Designing an antibody against the C2 domain of synaptotagmin-8

The antibody covers a patch of beta strands and an adjoining loop on the C2 domain of human synaptotagmin-8, a surface that mixes hydrophobic, polar and charged side chains. All structures and binding outcomes here are computed predictions, not measurements.

Target sequence: QVGELCFSLRYVPSSGRLTVVVLEARGLRPGLAEPYVKVQLMLNQRKWKKRKTATKKGTAAPYFNEAFTFLVPFSQVQNVDLVLAVWDRSLPLRTEPVGKVHLGARASGQPLQHWA

Starting heavy and light variable domains: VH: QVQLVQSGAEVKKPGASVKVSCKASGYTFRYYYMHWVRQAPGQGLEWMGRIFAGNGNTKYAPRLQDRVTMTRDTSTSTVYMELSSLRSEDTAVYYCARKFVGRPGLDYWGQGTTVTVSS VL: DVVMTQSPLSLPVTLGQPASISCKSSQSLLDDYGVNHLNWFQQRPGQSPRRLIYEADLRSSGVPDRFSGSGSGTDFTLKISRVEAEDVGVYYCMQDFQTPWTFGQGTRLEIK

Backbone model:
């Protein structure tokens, strides 16, 4: 069953700084042993930059509380997508994450609204 | 209407301990650090440390590490700062101030708690 | 510890005139992403500190646009374009780049 991922985004156009805060995941199915969150930036629909949270053990409601900053120049931001995915490190043969969120550049003002 | 309401003024003798509370309201407590900053009379500001409300993890200023303890109670949205082995130099106003993880912090401050240490 | 040095420590200003406060850090506050971890706070008489500026030049919500921050690396400036009576108080810079977080000594702004 798919859970919830709580996160926060902020983009500063003048410096090109995109900050992604991964707060917590909730409602993950029992038996999820080693959850972590992969933060993947896509540029022109190709994988570009990637960061991962620390792995949490023994919980279906992990608190991650990690911030990741990416340099995304304003000239490129309209071509950038952000994918946040929950994975389980103990299940390396999986072809799909436990759950994911995909945010596109066409709603660029809307990701900034998460902070307003 | 974010509010941080601190406990009242304290008068203590050297060698005693003091425990100051900071009750938060108007925001999601578990996503924020609470920082403590003190200000001796007529002096500047000194960072004491922080606690993450979500899991209770702490970081203390090295100068105070042996004497300060921070805890929180998620059921009441309250953070506590305890300072032990008080000295006259600990006379100060003690402030709590919050920080969202991943953003520059100290955007809201409590009203301050005056702690006076005198013999 | 990163040492934060403010100047001047006392700043008498005529109402309506500009004011400028300098803050210097003993180490660079500029991170690998081009962000300066420098904040400015205002403490009015008898009140708690209030954040004015974060990341060196971004105004906090509700802060009048007569306040501006500038600078990078180790040298930072807070400017008030036209001082008003309500601006009386002590101004502190603070670095949040590394723990322990540290403040400047404060600059007392007074109306002369």
């Amino acid at each position: 069953q798919v859970g919830e991922l709580c996160f926060s985004l902020r983009y500063v156009p003048s410096s090109g700084r995109l900050t992604v805060v991964v707060l917590e995941a909730r409602g993950l199915r029992p038996g999820l042993a080693e959850p972590y969150v992969k933060v993947q930036l896509m540029l022109n629909q190709r994988k570009w930059k990637k960061r991962k949270t620390a792995t949490k053990k023994g919980t279906a409601a992990p608190y991650f509380n990690e911030a990741f900053t990416f340099l995304v120049p304003f000239s490129q931001v309209q071509n950038v997508d952000l994918v946040l995915a929950v994975w389980d490190r103990s299940l390396p043969l999986r072809t799909e994450p436990v759950g994911k969120v995909h945010l596109g550049a066409r709603a660029s003002g809307q990701p900034l609204q998460h902070w307003a | 209407q974010v509010q941080l309401v601190q406990s009242g003024a304290e008068v203590k003798k050297p060698g005693a301990s003091v425990k100051v509370s900071c009750k938060a309201s108007g925001y999601t407590f578990r996503y924020y650090y609470m920082h403590w900053v003190r200000q001796a009379p007529g002096q500047g500001l000194e960072w004491m440390g922080r606690i993450f409300a979500g899991n209770g993890n702490t970081k203390y200023a090295p100068r105070l590490q042996d004497r300060v303890t921070m805890t929180r109670d998620t059921s009441t949205s309250t953070v506590y700062m305890e300072l032990s082995s008080l000295r006259s130099e600990d006379t100060a106003v003690y402030y709590c101030a919050r920080k969202f993880v991943g953003r520059p912090g100290l955007d809201y401050w409590g009203q301050g708690t005056t702690v006076t240490v005198s013999s | 510890d990163v040492v934060m040095t403010q100047s001047p420590l006392s700043l008498p200003v005529t109402l309506g005139q500009p004011a400028s406060i300098s803050c210097k850090s003993s180490q660079s506050l500029l991170d690998d992403y081009g962000v300066n971890h420098l904040n400015w706070f205002q403490q009015r008489p008898g009140q708690s500190p209030r954040r004015l500026i974060y990341e060196a030049d971004l105004r906090s919500s509700g802060v009048p646009d007569r306040f501006s921050g500038s600078g990078s690396g180790t040298d930072f400036t807070l400017k008030i374009s036209r001082v008003e009576a309500e601006d009386v108080g002590v101004y502190y810079c603070m670095q949040d780049f590394q723990t322990p977080w540290t403040f400047g000594q404060g600059t007392r702004l007074e109306i002369k």

Residues are numbered sequentially along each chain, without a standard antibody scheme. Each design is made from, and compared with, the best design so far.

1. What does light V35A do in CDR-L1, where Val35 has no assignable contacts because the starting antibody cannot be placed reliably? The substitution is predicted to be helpful and is carried forward. Ala35 rests against target Arg17, so a smaller side chain may let the loop settle closer.

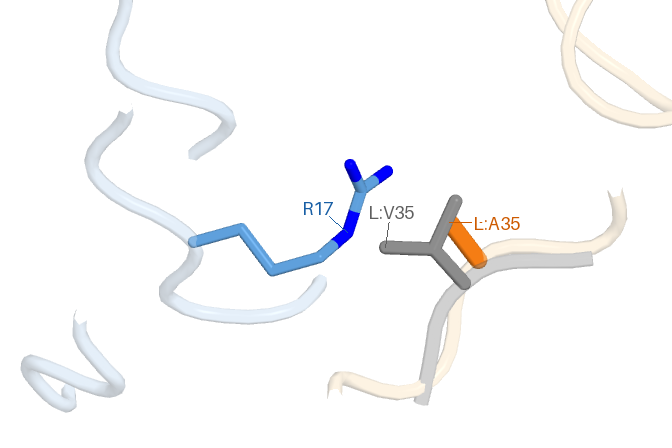
Light V35A beside target Arg17, with the old side chain gray, the new one orange and the target blue. Dashes in these pictures mark polar contacts in a single prediction; some don't hold up in repeat predictions, and the text doesn't count them.

2. Heavy Pro104 in CDR-H3 grazes target Arg10, so how does P104Y fare? This design is inferior by the score and is dropped. Its position on the target becomes uncertain, perhaps because the loop cannot accommodate a bulky aromatic ring here.

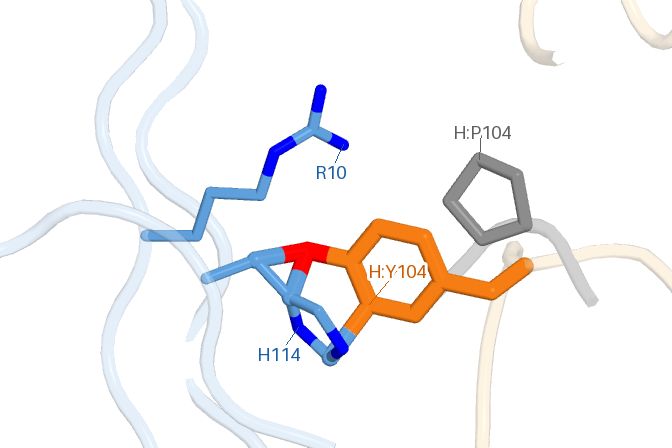
Heavy P104Y with target Arg10 and His114.

3. What follows from combining heavy G54F, heavy R103L and light Y33Q? Heavy Gly54 in CDR-H2 brushes target Tyr63. Heavy Arg103 in CDR-H3 lies against target Arg10 and hydrogen-bonds to Ser8 and the Leu9 backbone, while light Tyr33 in CDR-L1 covers target Arg17, Thr69 and Leu71. A far weaker binder is expected, and the set is discarded. No dependable binding mode emerges. Losing the tyrosine's broad contact is one plausible cause among the three changes.

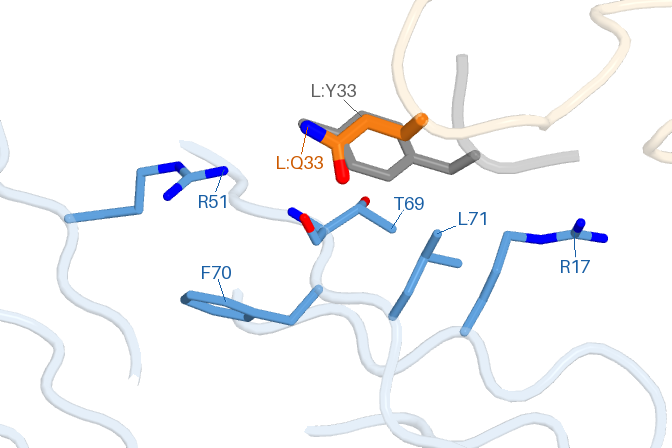
Light Y33Q with target Arg17, Thr69 and Leu71.

4. Does light D32E matter, given that Asp32 in CDR-L1 has no lasting target contact? It is predicted to be harmless but brings no gain, so aspartate stays. Glu32 just reaches target Leu71, and the same charge on a longer side chain probably changes little at the rim.

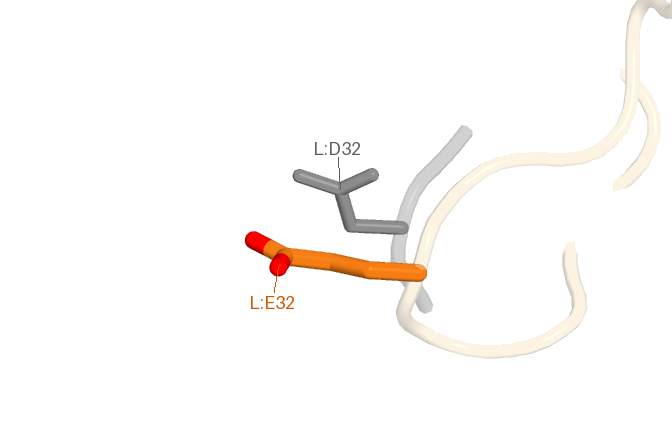
Light D32E, with no target residue near enough to draw.

5. How do heavy G54A, heavy F100D and light Y54W work together? Heavy Gly54 skims target Tyr63, heavy Phe100 in CDR-H3 presses on target Ser8 and Leu23, and light Tyr54 in the framework grazes target Arg10. The design is far inferior by the score and is set aside. It cannot be placed with confidence. A carboxylate would suit the leucine surface poorly, though the other substitutions may contribute.

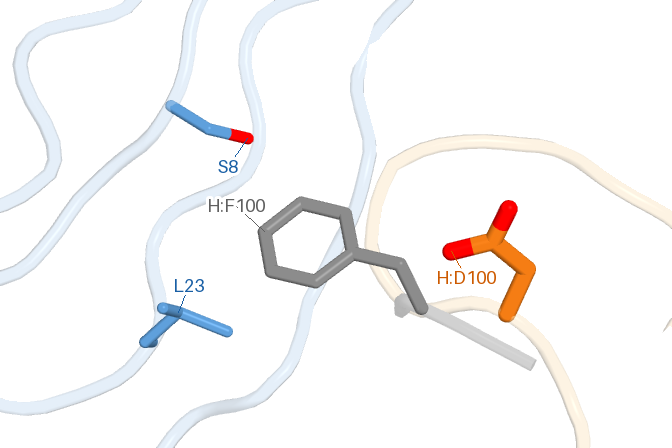
Heavy F100D with target Ser8 and Leu23.

6. What about heavy R103I with light D32E and D57Y? Heavy Arg103 contacts target Ser8, Leu9 and Arg10, whereas light Asp32 and Asp57, the latter in CDR-L2, have no steady target partner. The combination is predicted to be harmful and is not kept. Ile103 touches target Arg10 without arginine's hydrogen bonds, Tyr57 hydrogen-bonds to target Ser14, and Glu32 stays unengaged. These contacts do not single out a cause.

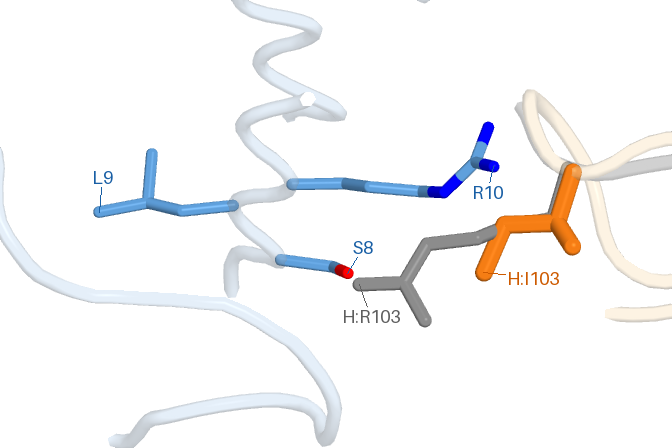
Heavy R103I with target Ser8, Leu9 and Arg10.

7. What happens with heavy Y31R, G54H and V101K? Tyr31 in CDR-H1 lies against target Cys6, Leu23 and Glu24, hydrogen-bonding to the last. Gly54 brushes target Tyr63, and Val101 in CDR-H3 meets target Val21, Leu23 and Asn65. This design is expected to be a much weaker binder and is dropped. Its placement is unreliable, possibly because two long, positive side chains now face a partly hydrophobic patch.

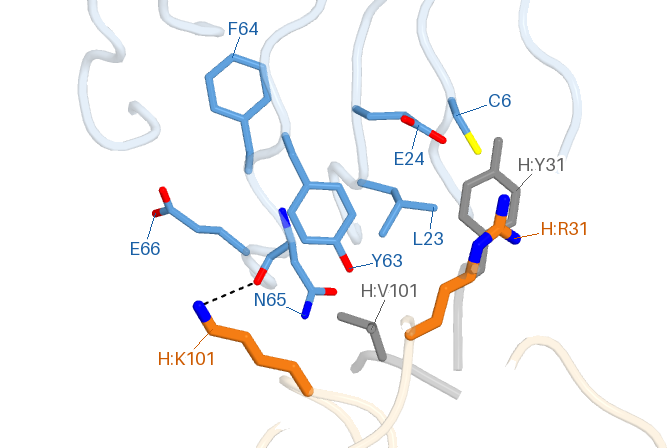
Heavy Y31R and V101K with target residues including Leu23, Glu24 and Asn65.

8. Light Tyr33 spans target Arg17, Thr69 and Leu71, so what does Y33R do alone? It is predicted to be very harmful, and tyrosine stays. The antibody no longer has a convincing position. The ring probably supplies important packing, and arginine may also be repelled by target Arg17.

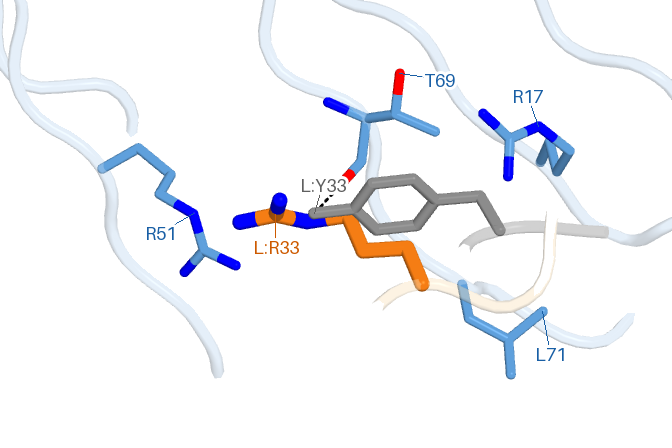
Light Y33R with target Arg17, Arg51, Thr69 and Leu71.

9. How does the antibody respond to heavy Y31N, heavy V101I and light Y54Q? Heavy Tyr31 contacts target Cys6, Leu23 and Glu24, heavy Val101 sits on target Val21, Leu23 and Asn65, and light Tyr54 just reaches target Arg10. By the score the result is far inferior, and it is discarded. No new contacts can be trusted. Lost aromatic packing or crowding by isoleucine could be responsible.

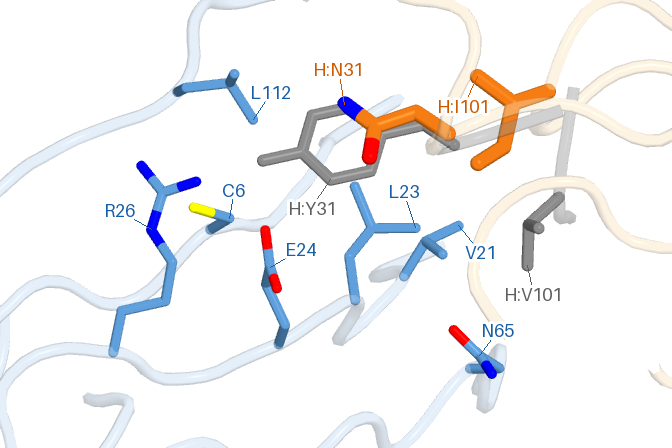
Heavy Y31N and V101I, laid onto the earlier design's pose, near target Val21, Leu23, Glu24 and Asn65.

10. What does heavy R103W change, when Arg103 hydrogen-bonds to target Ser8 and Leu9 and lies against the similarly charged Arg10? The design is about level by the score, so arginine remains. Trp103 leans on target Arg10, and heavy Arg30 gains a backbone hydrogen bond with target Tyr63. Relief from repulsion may offset the lost bonds, or those bonds may matter little.

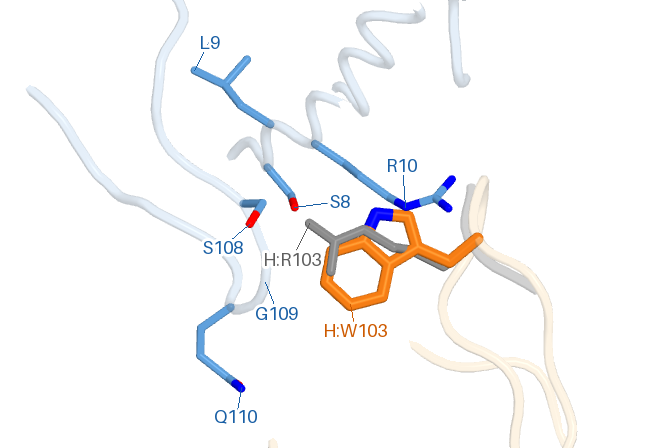
Heavy R103W with target residues including Ser8, Leu9 and Arg10.

11. Where do heavy F52L, heavy R103I and light H37Y lead? Phe52 in CDR-H2 touches target Asn65, Arg103 engages target Ser8, Leu9 and Arg10, and His37 in CDR-L1 has no persistent target contact. A stronger binder is expected, and this becomes the best design so far. Leu52 and Ile103 still meet target Asn65 and Arg10 respectively, while Tyr37 finds no steady partner. Heavy Arg30 gains its backbone bond with target Tyr63, heavy Asn55 settles against that tyrosine, and heavy Phe100 reaches target Val21. The loops may be better seated, but no single substitution can be credited.

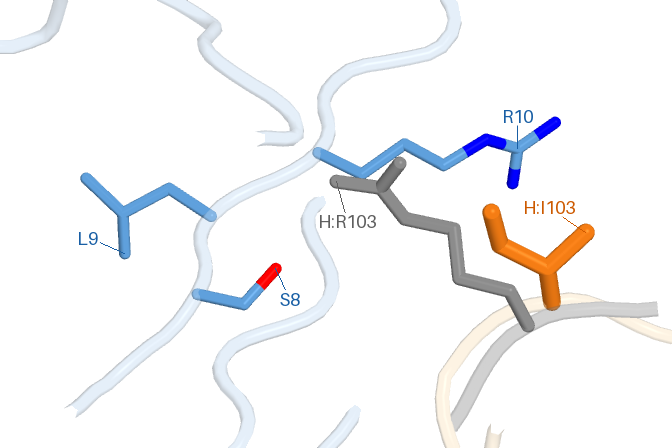
Heavy R103I beside target Ser8, Leu9 and Arg10.

12. With heavy Ile103 resting on target Arg10, what does the reversal I103R do? It is predicted to be harmless, without benefit, so isoleucine stays. Arg103 lies against target Arg10 despite their like charges, and light Leu58 loses contact with target Val12. This suggests that isoleucine was not the main source of the preceding gain.

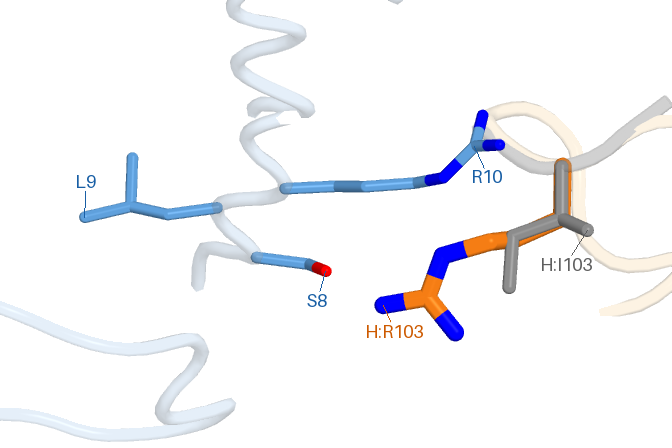
Heavy I103R with target Ser8, Leu9 and Arg10.

13. Heavy Leu52 touches target Asn65, so what comes of shortening it with L52A? The design is neither superior nor inferior by the score, and leucine is retained. Ala52 makes no lasting target contact, implying that hydrophobic packing on this polar residue adds little.

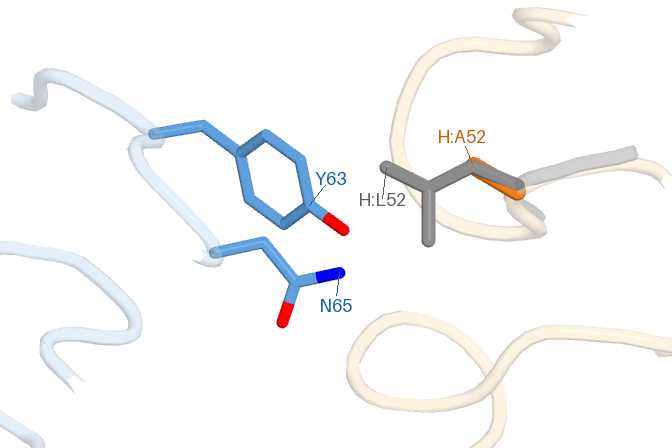
Heavy L52A with target Tyr63 and Asn65.

14. How does heavy Y31L fare, where Tyr31 lies on target Leu23 and Glu24 and hydrogen-bonds to the latter? The substitution is predicted to be very harmful and is rejected. Leu31 keeps only the contact with target Leu23. Hydrophobicity alone seems insufficient without the ring's reach and a hydroxyl for the glutamate.

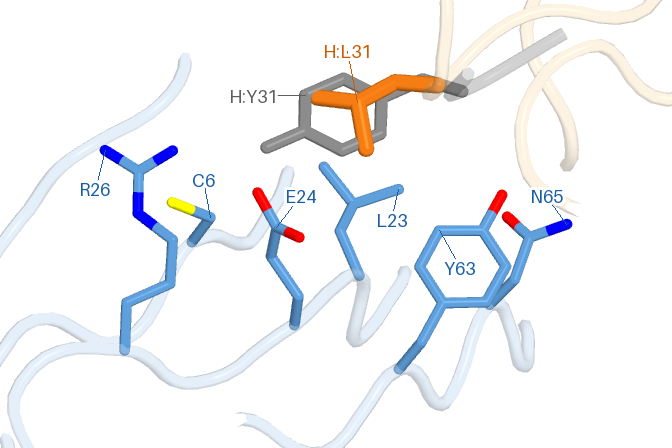
Heavy Y31L with target residues including Leu23 and Glu24.

15. What results from heavy L52E, I103R and P104Q? Leu52 touches target Asn65, Ile103 touches target Arg10, and Pro104 now has no steady target contact. The design is superior by the score, and all three are carried forward. Glu52 hydrogen-bonds to target Tyr63 and Asn65, Arg103 sits near target Arg10, and Gln104 remains unengaged. The new hydrogen bonds are the likeliest explanation, although L52E is not tested alone.

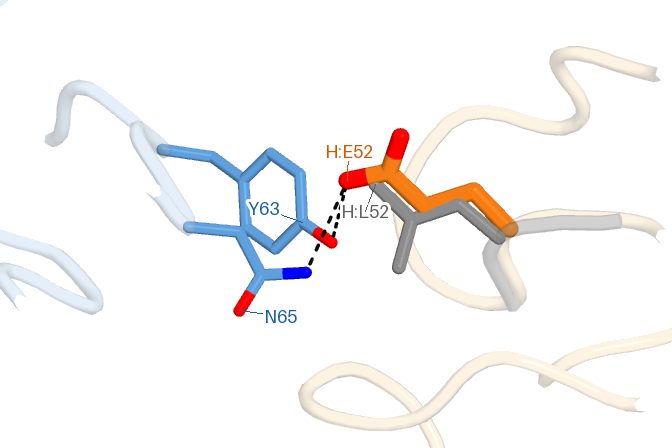
Heavy L52E with target Tyr63 and Asn65.

16. What is the effect of heavy F100I, R103E and Q104D? Phe100 covers target Ser8, Val21 and Leu23, Arg103 is close to target Arg10, and Gln104 has no regular target partner. This design is expected to be a far weaker binder and is dropped. Although the acids might attract target Arg10, no reliable placement emerges. Losing the aromatic ring or disturbing CDR-H3 with adjacent negative charges could explain it.

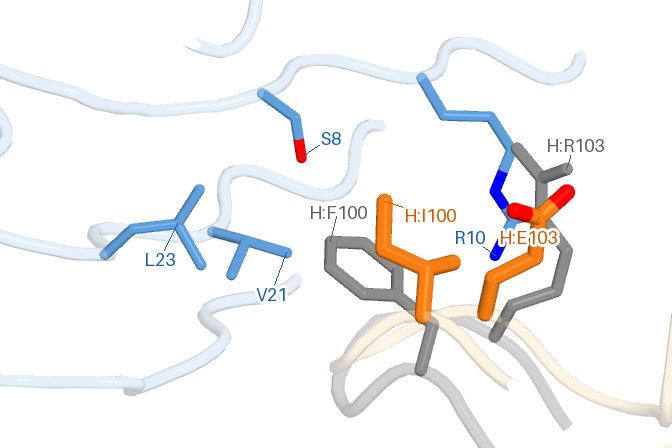
Heavy F100I and R103E with target Ser8, Arg10, Val21 and Leu23.

The best design overall is design 15, which differs from the start by heavy F52E and P104Q and light V35A and H37Y. It is far superior to the start by the score, and its interface is predicted with moderate confidence.

Its sequence: VH: QVQLVQSGAEVKKPGASVKVSCKASGYTFRYYYMHWVRQAPGQGLEWMGRIEAGNGNTKYAPRLQDRVTMTRDTSTSTVYMELSSLRSEDTAVYYCARKFVGRQGLDYWGQGTTVTVSS VL: DVVMTQSPLSLPVTLGQPASISCKSSQSLLDDYGANYLNWFQQRPGQSPRRLIYEADLRSSGVPDRFSGSGSGTDFTLKISRVEAEDVGVYYCMQDFQTPWTFGQGTRLEIK

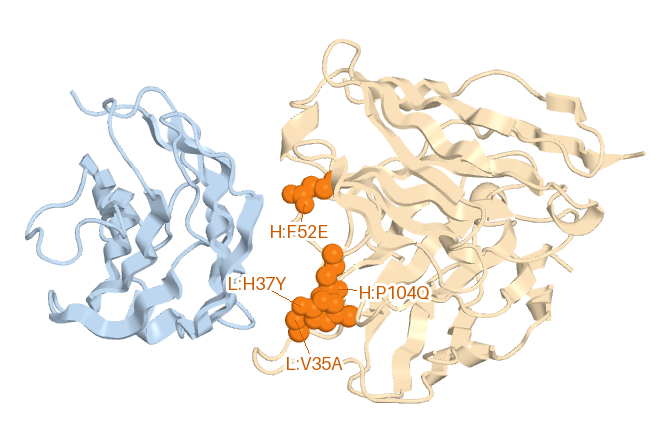
The whole final complex, with the target pale blue, the antibody pale orange and side chains that differ from the start as orange spheres.

What does this target want from a binder? The predictions most clearly favor two tyrosines: heavy Tyr31, which packs on target Leu23 and hydrogen-bonds to Glu24, and light Tyr33, which covers target Thr69 and Leu71. They also favor a small side chain at light position 35, against target Arg17.

On the evidence of combined substitutions, they favor aromatic heavy Phe100 and compact, hydrophobic heavy Val101 on the patch around target Val21, with a hydrogen-bond acceptor such as heavy Glu52 facing target Tyr63 and Asn65. The modelled salt bridges, from heavy Arg30 to target Glu24 and from light Glu55 to target Arg10 and Arg17, remain untested. Heavy position 103 is permissive, accepting arginine, isoleucine or tryptophan.

The predictions argue against leucine at heavy 31, arginine at light 33 and tyrosine at heavy 104 and, less directly, against charges at heavy 100 and 101.